User: How can a minibinder grip a surface where charged side chains, already comfortable in water, lie among exposed aliphatic and aromatic ones? The site is on a cupin domain-containing protein.

The target sequence is: MSATSILPTNREWFRHLISGRPHQVIGGPDDPYLRRWYLIPRNPLINVYLHQFLRSDDDRALHDHPWWFVSLILRGEYEEITGRYSENAKLRRRGSIAFRPAEWRHRVQLTRRPVPGRSIIEWPELPCWTLIVTGRRTRSWGFWCPNWVRSQYTRHGWERDGERFIHWRDFGDAGCGEIDES

The starting binder is: MKKKKFLYVVFQRMREKDSDDIKIVGAIKMVDDKEDLEKFLLKKYKEVEEENNKESSKWLYYYTVEGYRIR

The predicted pose of the binder on its target:
């Protein structure tokens, strides 16, 4: 038997749940991105999570998922960005329910509260609470990065020409990599 | 050693006041300097301020930024 990942026992899961502390904090304690509570013990068939988004998804790429999911906005709102080149968006508000297949590419962008005199990238993002139900893991997942190339046909001198997939394990600090200026 | 360069891509968003649908005008500006980016955004918000404040306006305009590292 190979070394196995350590999963919480049902007792550990329940203790965490009644404590009110999240079972998982993505992005670390100093700059958390997503807090996650397991509303049932994690298992390979179906999971129910309470999410608190504290920051938007990485703005460089849309991602897909290893499972289908159903999402309900409990509090707050976010823009769901979609489209091959991030060209579509829809505002999801409290009460919105949506089903997404595993291959659905999106990213979550929290709305920001404008602060006069500050850069938009420094405006605080407003948290959003969601309930999600996920199915079985059926695939690997990652990020779909657009390829930016120089163009004489656009006013700003750039256009998107295709995309590349980067497995989630490889996306980390490198993200989509660097744009080739040539 | 060269300084890291970023390409900042600014998108204009238009949200219909009576709908959750958002229309995104593709890239409207790309800059490689953060200070120029901030000046551009300030200018754009001033340009749309009157229209956004109109009660009769159909659209709310706002801007988002995506950053990409350049080799």
């Amino acid at each position: 038997m190979s070394a196995t990942s350590i999963l919480p026992t049902n007792r550990e899961w329940f203790r965490h749940l009644i404590s009110g502390r999240p079972h998982q904090v993505i992005g670390g304690p100093d700059d958390p991105y997503l807090r996650r509570w397991y509303l049932i013990p994690r298992n390979p068939l179906i999971n129910v999570y309470l999410h608190q988004f504290l920051r938007s998804d990485d703005d460089r790429a849309l991602h897909d998922h290893p499972w289908w999911f159903v999402s309900l906005i409990l509090r707050g709102e976010y823009e769901e960005i979609t489209g091959r080149y991030s060209e579509n968006a829809k505002l999801r508000r409290r009460g919105s329910i949506a089903f997404r297949p595993a291959e659905w590419r999106h990213r979550v962008q929290l709305t920001r509260r404008p602060v006069p005199g500050r850069s938009i990238i420094e405006w605080p993002e407003l948290p959003c609470w969601t309930l999600i139900v996920t199915g079985r893991r059926t695939r690997s997942w990652g990020f779909w990065c657009p390829n930016w190339v120089r163009s004489q046909y656009t006013r700003h001198g750039w256009e998107r020409d295709g995309e590349r997939f980067i497995h989630w394990r490889d996306f980390g600090d490198a993200g989509c990599g660097e744009i080739d200026e040539s | 050693m060269k300084k890291k360069k970023f390409l900042y891509v600014v998108f204009q968003r238009m949200r219909e006041k009576d709908s959750d649908d958002i229309k995104i005008v593709g890239a409207i500006k790309m800059v490689d300097d953060k200070e120029d980016l901030e000046k551009f955004l300030l200018k754009k918000y001033k340009e749309v301020e009157e229209e956004n404040n109109k009660e009769s306006s159909k659209w709310l305009y706002y801007y988002t930024v995506e950053g990409y590292r350049i080799r």

Expert: It has to repay the cost of displacing water through close packing and well-placed polar partners. All structures and outcomes here are computed predictions, and none comes from an assay. Each mutant is compared with the parent, the best design so far.

User: What does I22->M do in the binder's second strand?

Expert: The modelled interface deteriorates. I22 rests against target E79, A89, K90 and L91, whereas the mutant has no reliable placement. Flexible methionine may fit this patch less well than branched isoleucine.

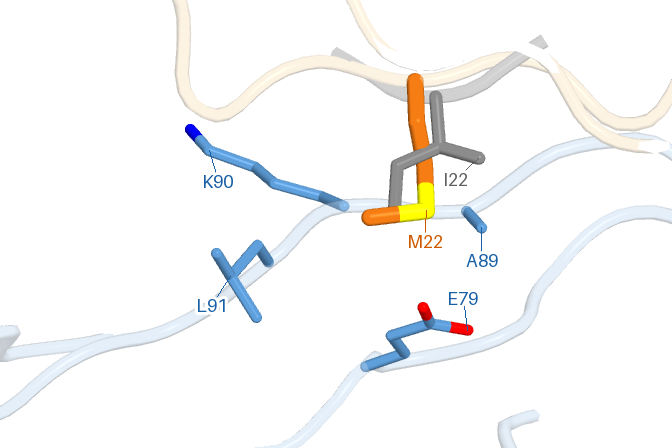
The binder's I22->M near target E79, A89, K90 and L91, with the old side chain gray, the new one orange and target residues blue. These views use one predicted model apiece and draw its polar contacts as dashes; the text goes by what most predictions agree on, which may be fewer bonds.

User: And R13->G, in the first strand?

Expert: The modelled interface deteriorates, leaving the pose uncertain. R13 forms a salt bridge with target E79 and a hydrogen bond to Q109, despite lying near positive R107. Glycine can supply neither and may also loosen the strand.

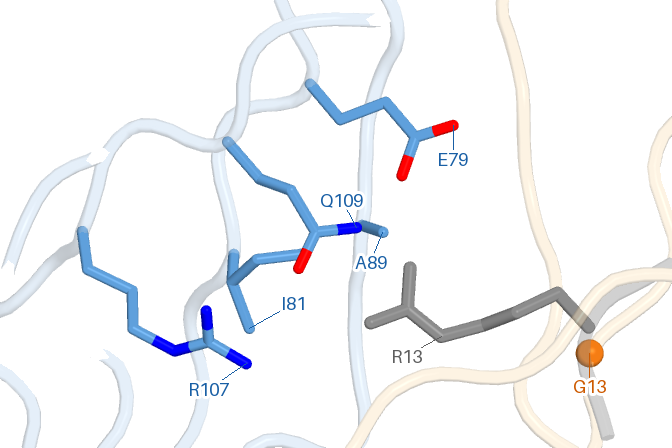
R13->G near target E79, R107 and Q109.

User: What about K5->P, R15->K, L41->I and E66->R together?

Expert: Together they make the modelled interface deteriorate, and no dependable pose emerges. In the parent, K5 and E66 pair with target E181 and R107, while R15 and L41 touch target L91 and I120. Losing the salt bridges could matter, but no substitution is isolated.

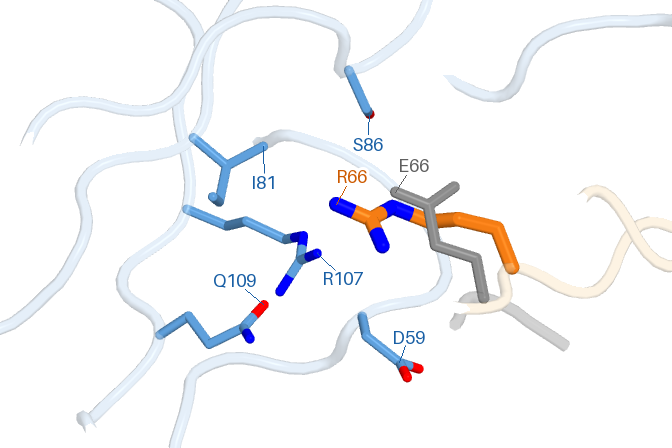
E66->R near target D59, S86 and R107.

User: Suppose the set is K5->Y, E38->L, L41->V and E66->V.

Expert: The modelled interface deteriorates here too, with placement unresolved. The same charged partners are removed, and the helix residues facing target S119 and I120 change. The added hydrophobicity evidently does not compensate.

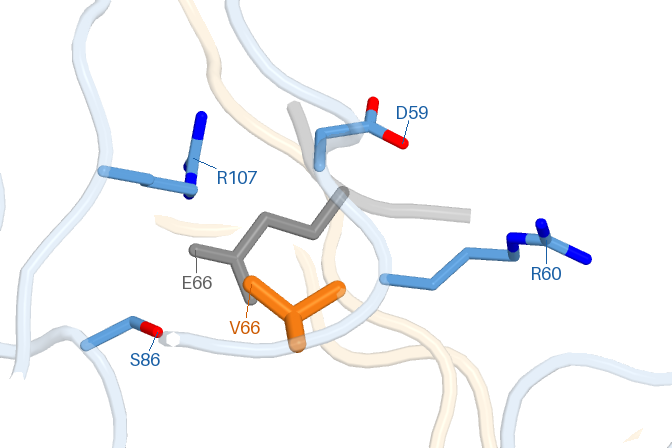
E66->V near target D59, R60 and R107.

User: How does R15->I fare alone?

Expert: It makes the modelled interface deteriorate, without a trustworthy pose. R15 lies against target L91 but near positive R93, so removing its charge might seem helpful. The contacts do not explain the loss.

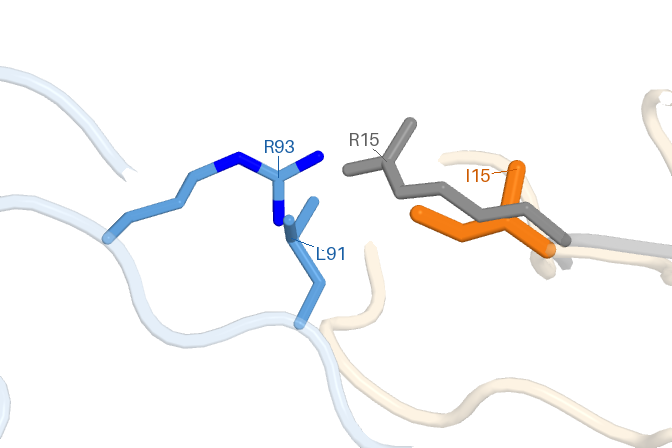
R15->I near target L91 and R93.

User: What happens with E66->K, in the third strand?

Expert: The modelled interface deteriorates and the binder finds no settled position. E66 touches target D59 and pairs with R107, so lysine probably trades attraction to that arginine for repulsion.

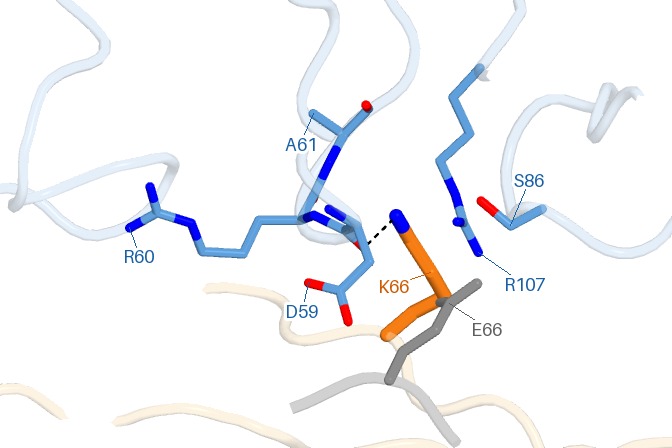
E66->K near target D59, R60 and R107.

User: Take A27->P, M30->I, Y62->S and G67->P.

Expert: The modelled interface is essentially unchanged, so the parent stays. P27 packs against target W148 and H156, and P67 against target R60. However, I30 loses methionine's contact with target W148, S62 loses tyrosine's hydrogen bond to target E79, and binder R13 releases target Q109. Gains and losses may cancel.

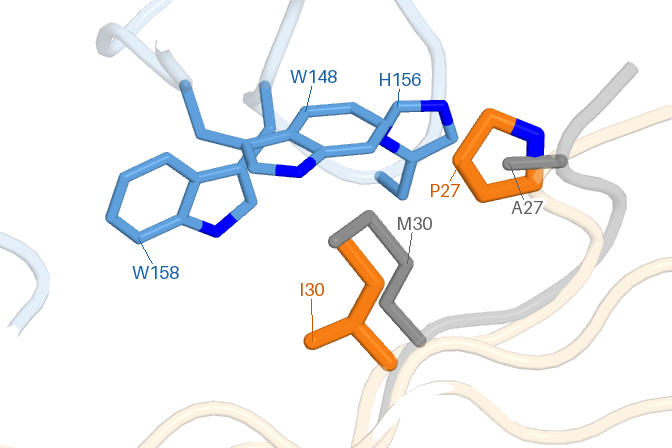
M30->I and A27->P near target W148, H156 and W158.

User: And R15->L, D20->E, M30->E and Y62->H?

Expert: With these, the modelled interface deteriorates and no pose is credible. Binder D20 normally bonds backbone to backbone with target L91 and pairs with R93. Lengthening it could upset that geometry, while E30 brings charge to the target's aromatic patch. Neither effect is separated from the other changes.

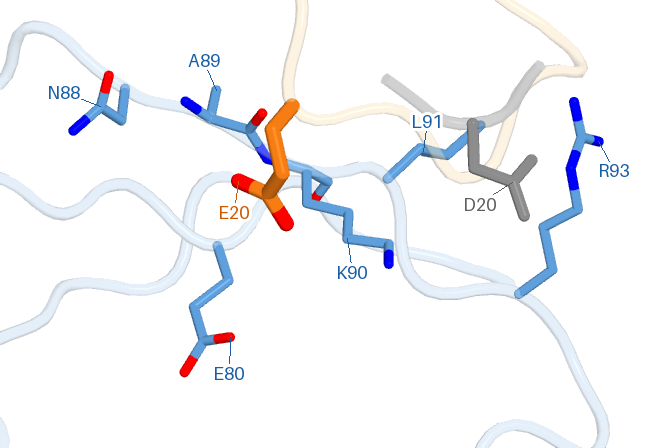
D20->E near target L91 and R93, with the mutant laid onto the parent's pose.

User: What does E66->R do by itself?

Expert: The modelled interface deteriorates, with no convincing placement. Like lysine, arginine puts positive charge where glutamate pairs with target R107. This substitution is therefore harmful even without its earlier companions.

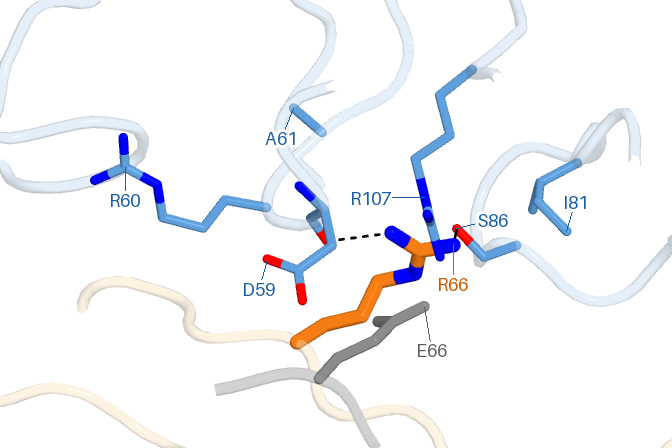
E66->R near target D59, R60 and R107.

User: Consider L7->I, R13->S, I22->M and I24->F.

Expert: The modelled interface deteriorates and the pose becomes doubtful. Binder L7 normally touches target W158, and I24 lies along target E87, N88 and A89. Their substitutions are hard to judge, since serine removes the partner of target E79 and I22->M is unfavorable alone.

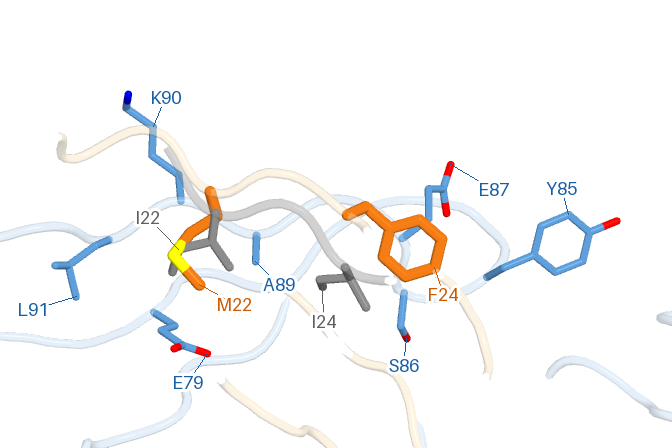
I22->M and I24->F near target E79, E87, A89 and L91.

User: Does D21->N matter?

Expert: The modelled interface holds about level, and the parent is retained. D21 only grazes target K90, and asparagine has no lasting contact. Nearby, binder R15 gains a salt bridge to target E79 while binder R13 loses its bond to target Q109.

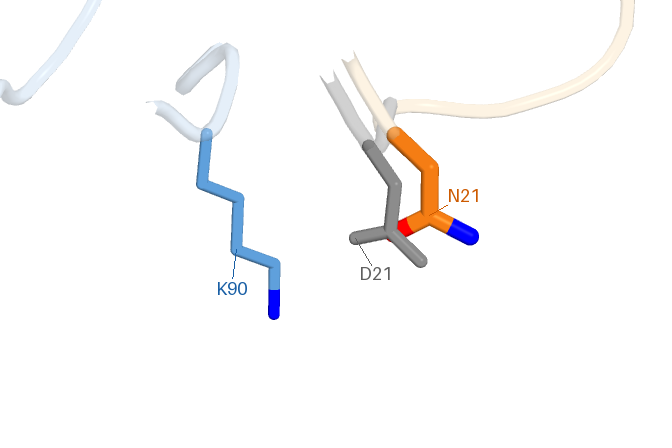
D21->N near target K90.

User: What about V9->Q, in the first strand?

Expert: The modelled interface probably deteriorates, and the pose is uncertain. V9 has no persistent target contact, so the contacts offer no explanation. Valine may help support the binder's own sheet.

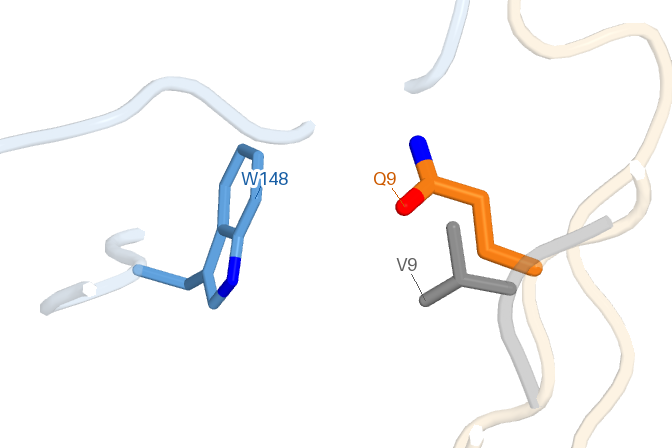
V9->Q near target W148.

User: How about R15->L, I22->W, Y45->L and I70->N?

Expert: This combination makes the modelled interface deteriorate, leaving no reliable pose. Tryptophan may crowd the patch around target A89, but binder contacts from R15 to target L91, Y45 to target I120 and W123, and I70 to target E181 are also at stake.

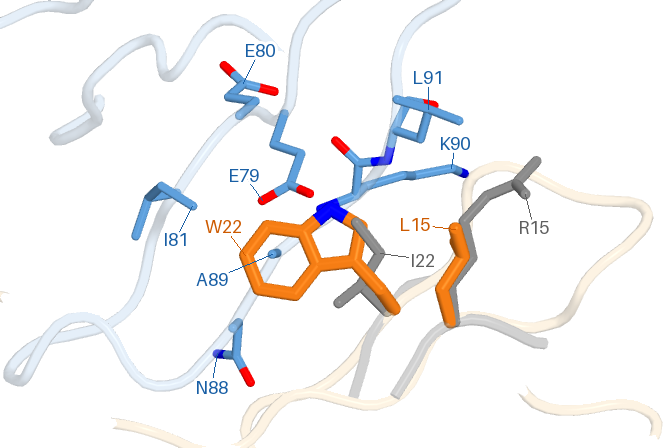
I22->W and R15->L near target E79, A89 and L91, with the mutant laid onto the parent's pose.

User: What does Y45->Q do in the binder's helix?

Expert: The modelled interface improves greatly, and this mutant becomes the parent. Tyrosine packs against target I120 and W123. Glutamine instead hydrogen-bonds to the backbone of target R118 and I120 while touching S119 and I120. Binder L41 gains contact with target S119 and I121, and binder L42 with target R118. The slimmer amide, able to donate and accept hydrogen bonds, seems to let the helix settle against this stretch.

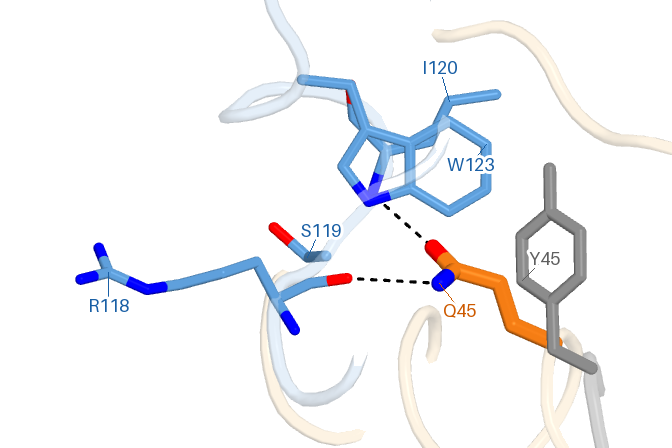
Y45->Q near target R118, S119, I120 and W123.

User: On that parent, what about M30->F, Y62->S, G67->T and I70->L?

Expert: The modelled interface improves, and all four are carried forward. F30 keeps methionine's contacts with target W148, H156 and W158, offering a ring to aromatic neighbors. Where glycine only brushes target R60, T67 hydrogen-bonds with target D59 and R60. L70 packs against target I179 and E181, where isoleucine makes only glancing contact. These changes apparently outweigh the lost contacts of binder Y62, R13 and R15 with target E79, Q109 and L91, respectively. No single substitution can take the credit.

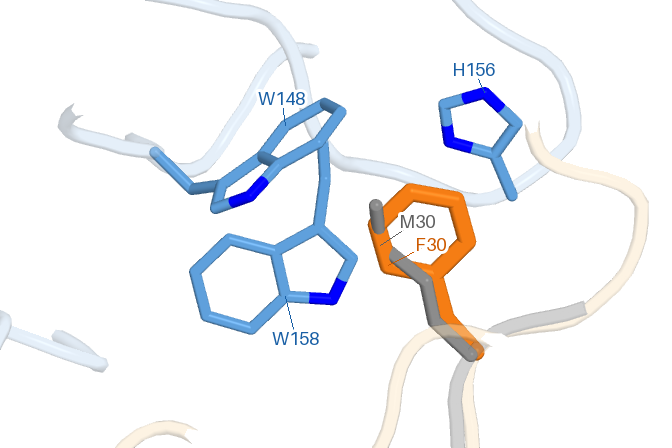
M30->F near target W148, H156 and W158.

User: And Q45->E, E66->D, Y68->Q and R71->K?

Expert: The modelled interface deteriorates, so the parent stands. E45 loses the bond to the backbone of target R118, plausibly because a carboxylate cannot donate one. D66 still pairs with target R107 but sits near negative D59. Q68 gains a bond to the backbone of target R60 but gives up tyrosine's packing there and its hydrogen bond to target W148. K71 keeps the backbone bond to target I179. Several of these shifts could contribute.

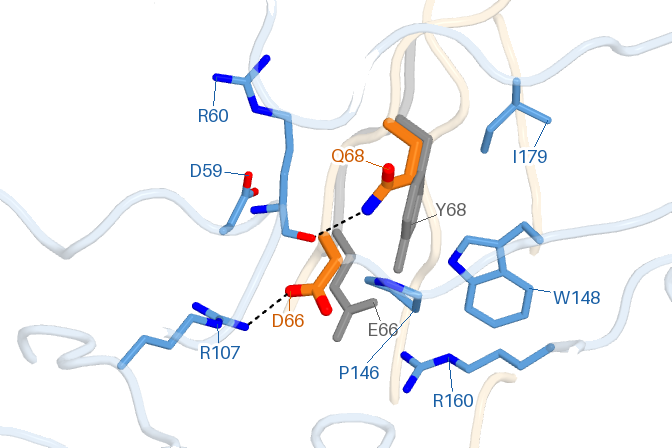
Y68->Q and E66->D near target D59, R60, R107 and W148.

User: What if the only substitution is E66->Q?

Expert: The modelled interface deteriorates sharply. Glutamine hydrogen-bonds to target S86 in place of the salt bridge with R107. Further along, binder Y68, R69 and R71 lose contacts with target R60, E178 and I179, respectively, and gains elsewhere do not compensate. Since the shape hardly changes, the negative charge appears to anchor this strand.

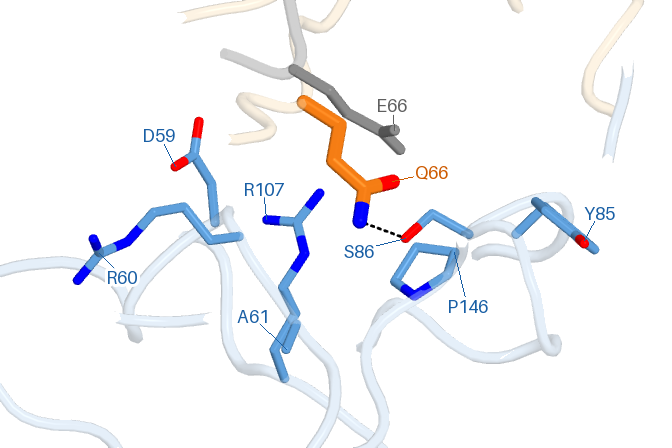
E66->Q near target D59, S86 and R107.

User: What does V31->I do in the second strand?

Expert: It leaves the modelled interface much the same and is not kept. Neither side chain has a steady target contact, and both suit a strand.

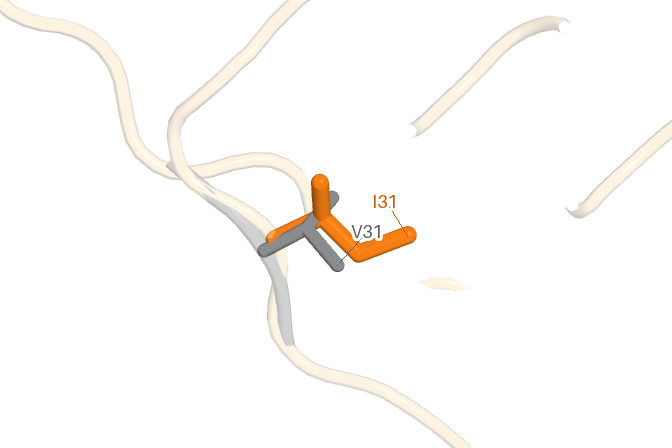
V31->I, with no target residue close enough to be drawn.

User: Which design is best overall, and what does this target want?

Expert: The best combines Y45->Q with M30->F, Y62->S, G67->T and I70->L. Its modelled interface is greatly improved over the start and is predicted with confidence.

Its sequence is: MKKKKFLYVVFQRMREKDSDDIKIVGAIKFVDDKEDLEKFLLKKQKEVEEENNKESSKWLYSYTVETYRLR

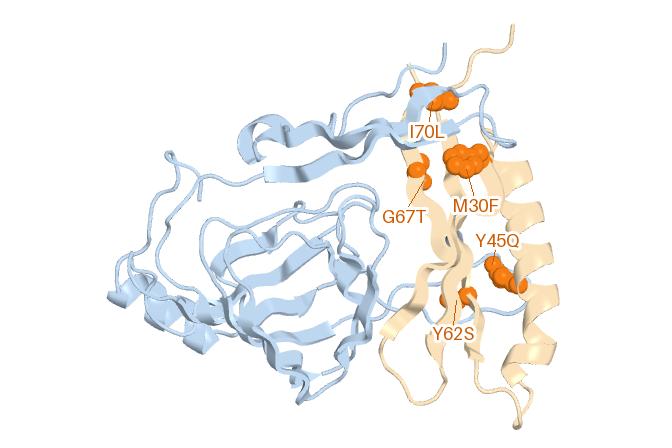
The whole final complex, with the target pale blue, the binder pale orange and side chains that differ from the start as orange spheres.

The predictions favor glutamine at binder position 45, bonding to the backbone of target R118 and I120, with binder L41 and L42 packing alongside. They also favor glutamate at 66 facing target R107, arginine at 13 facing target E79, and isoleucine at 22 against target A89. Single substitutions support each of these four choices.

With less direct evidence, they favor phenylalanine at binder position 30 against the target's aromatic patch, threonine at 67 beside target D59 and R60, tyrosine at 68 against target W148, and leucine at 70 against target I179. Binder D20 keeps its salt bridge to target R93.

The changes to avoid in the binder are neutralizing or reversing E66, stripping R13 of its side chain, and putting methionine at 22, isoleucine at 15 or, probably, glutamine at 9. Conservative changes at 21 and 31 appear tolerated but bring no predicted gain.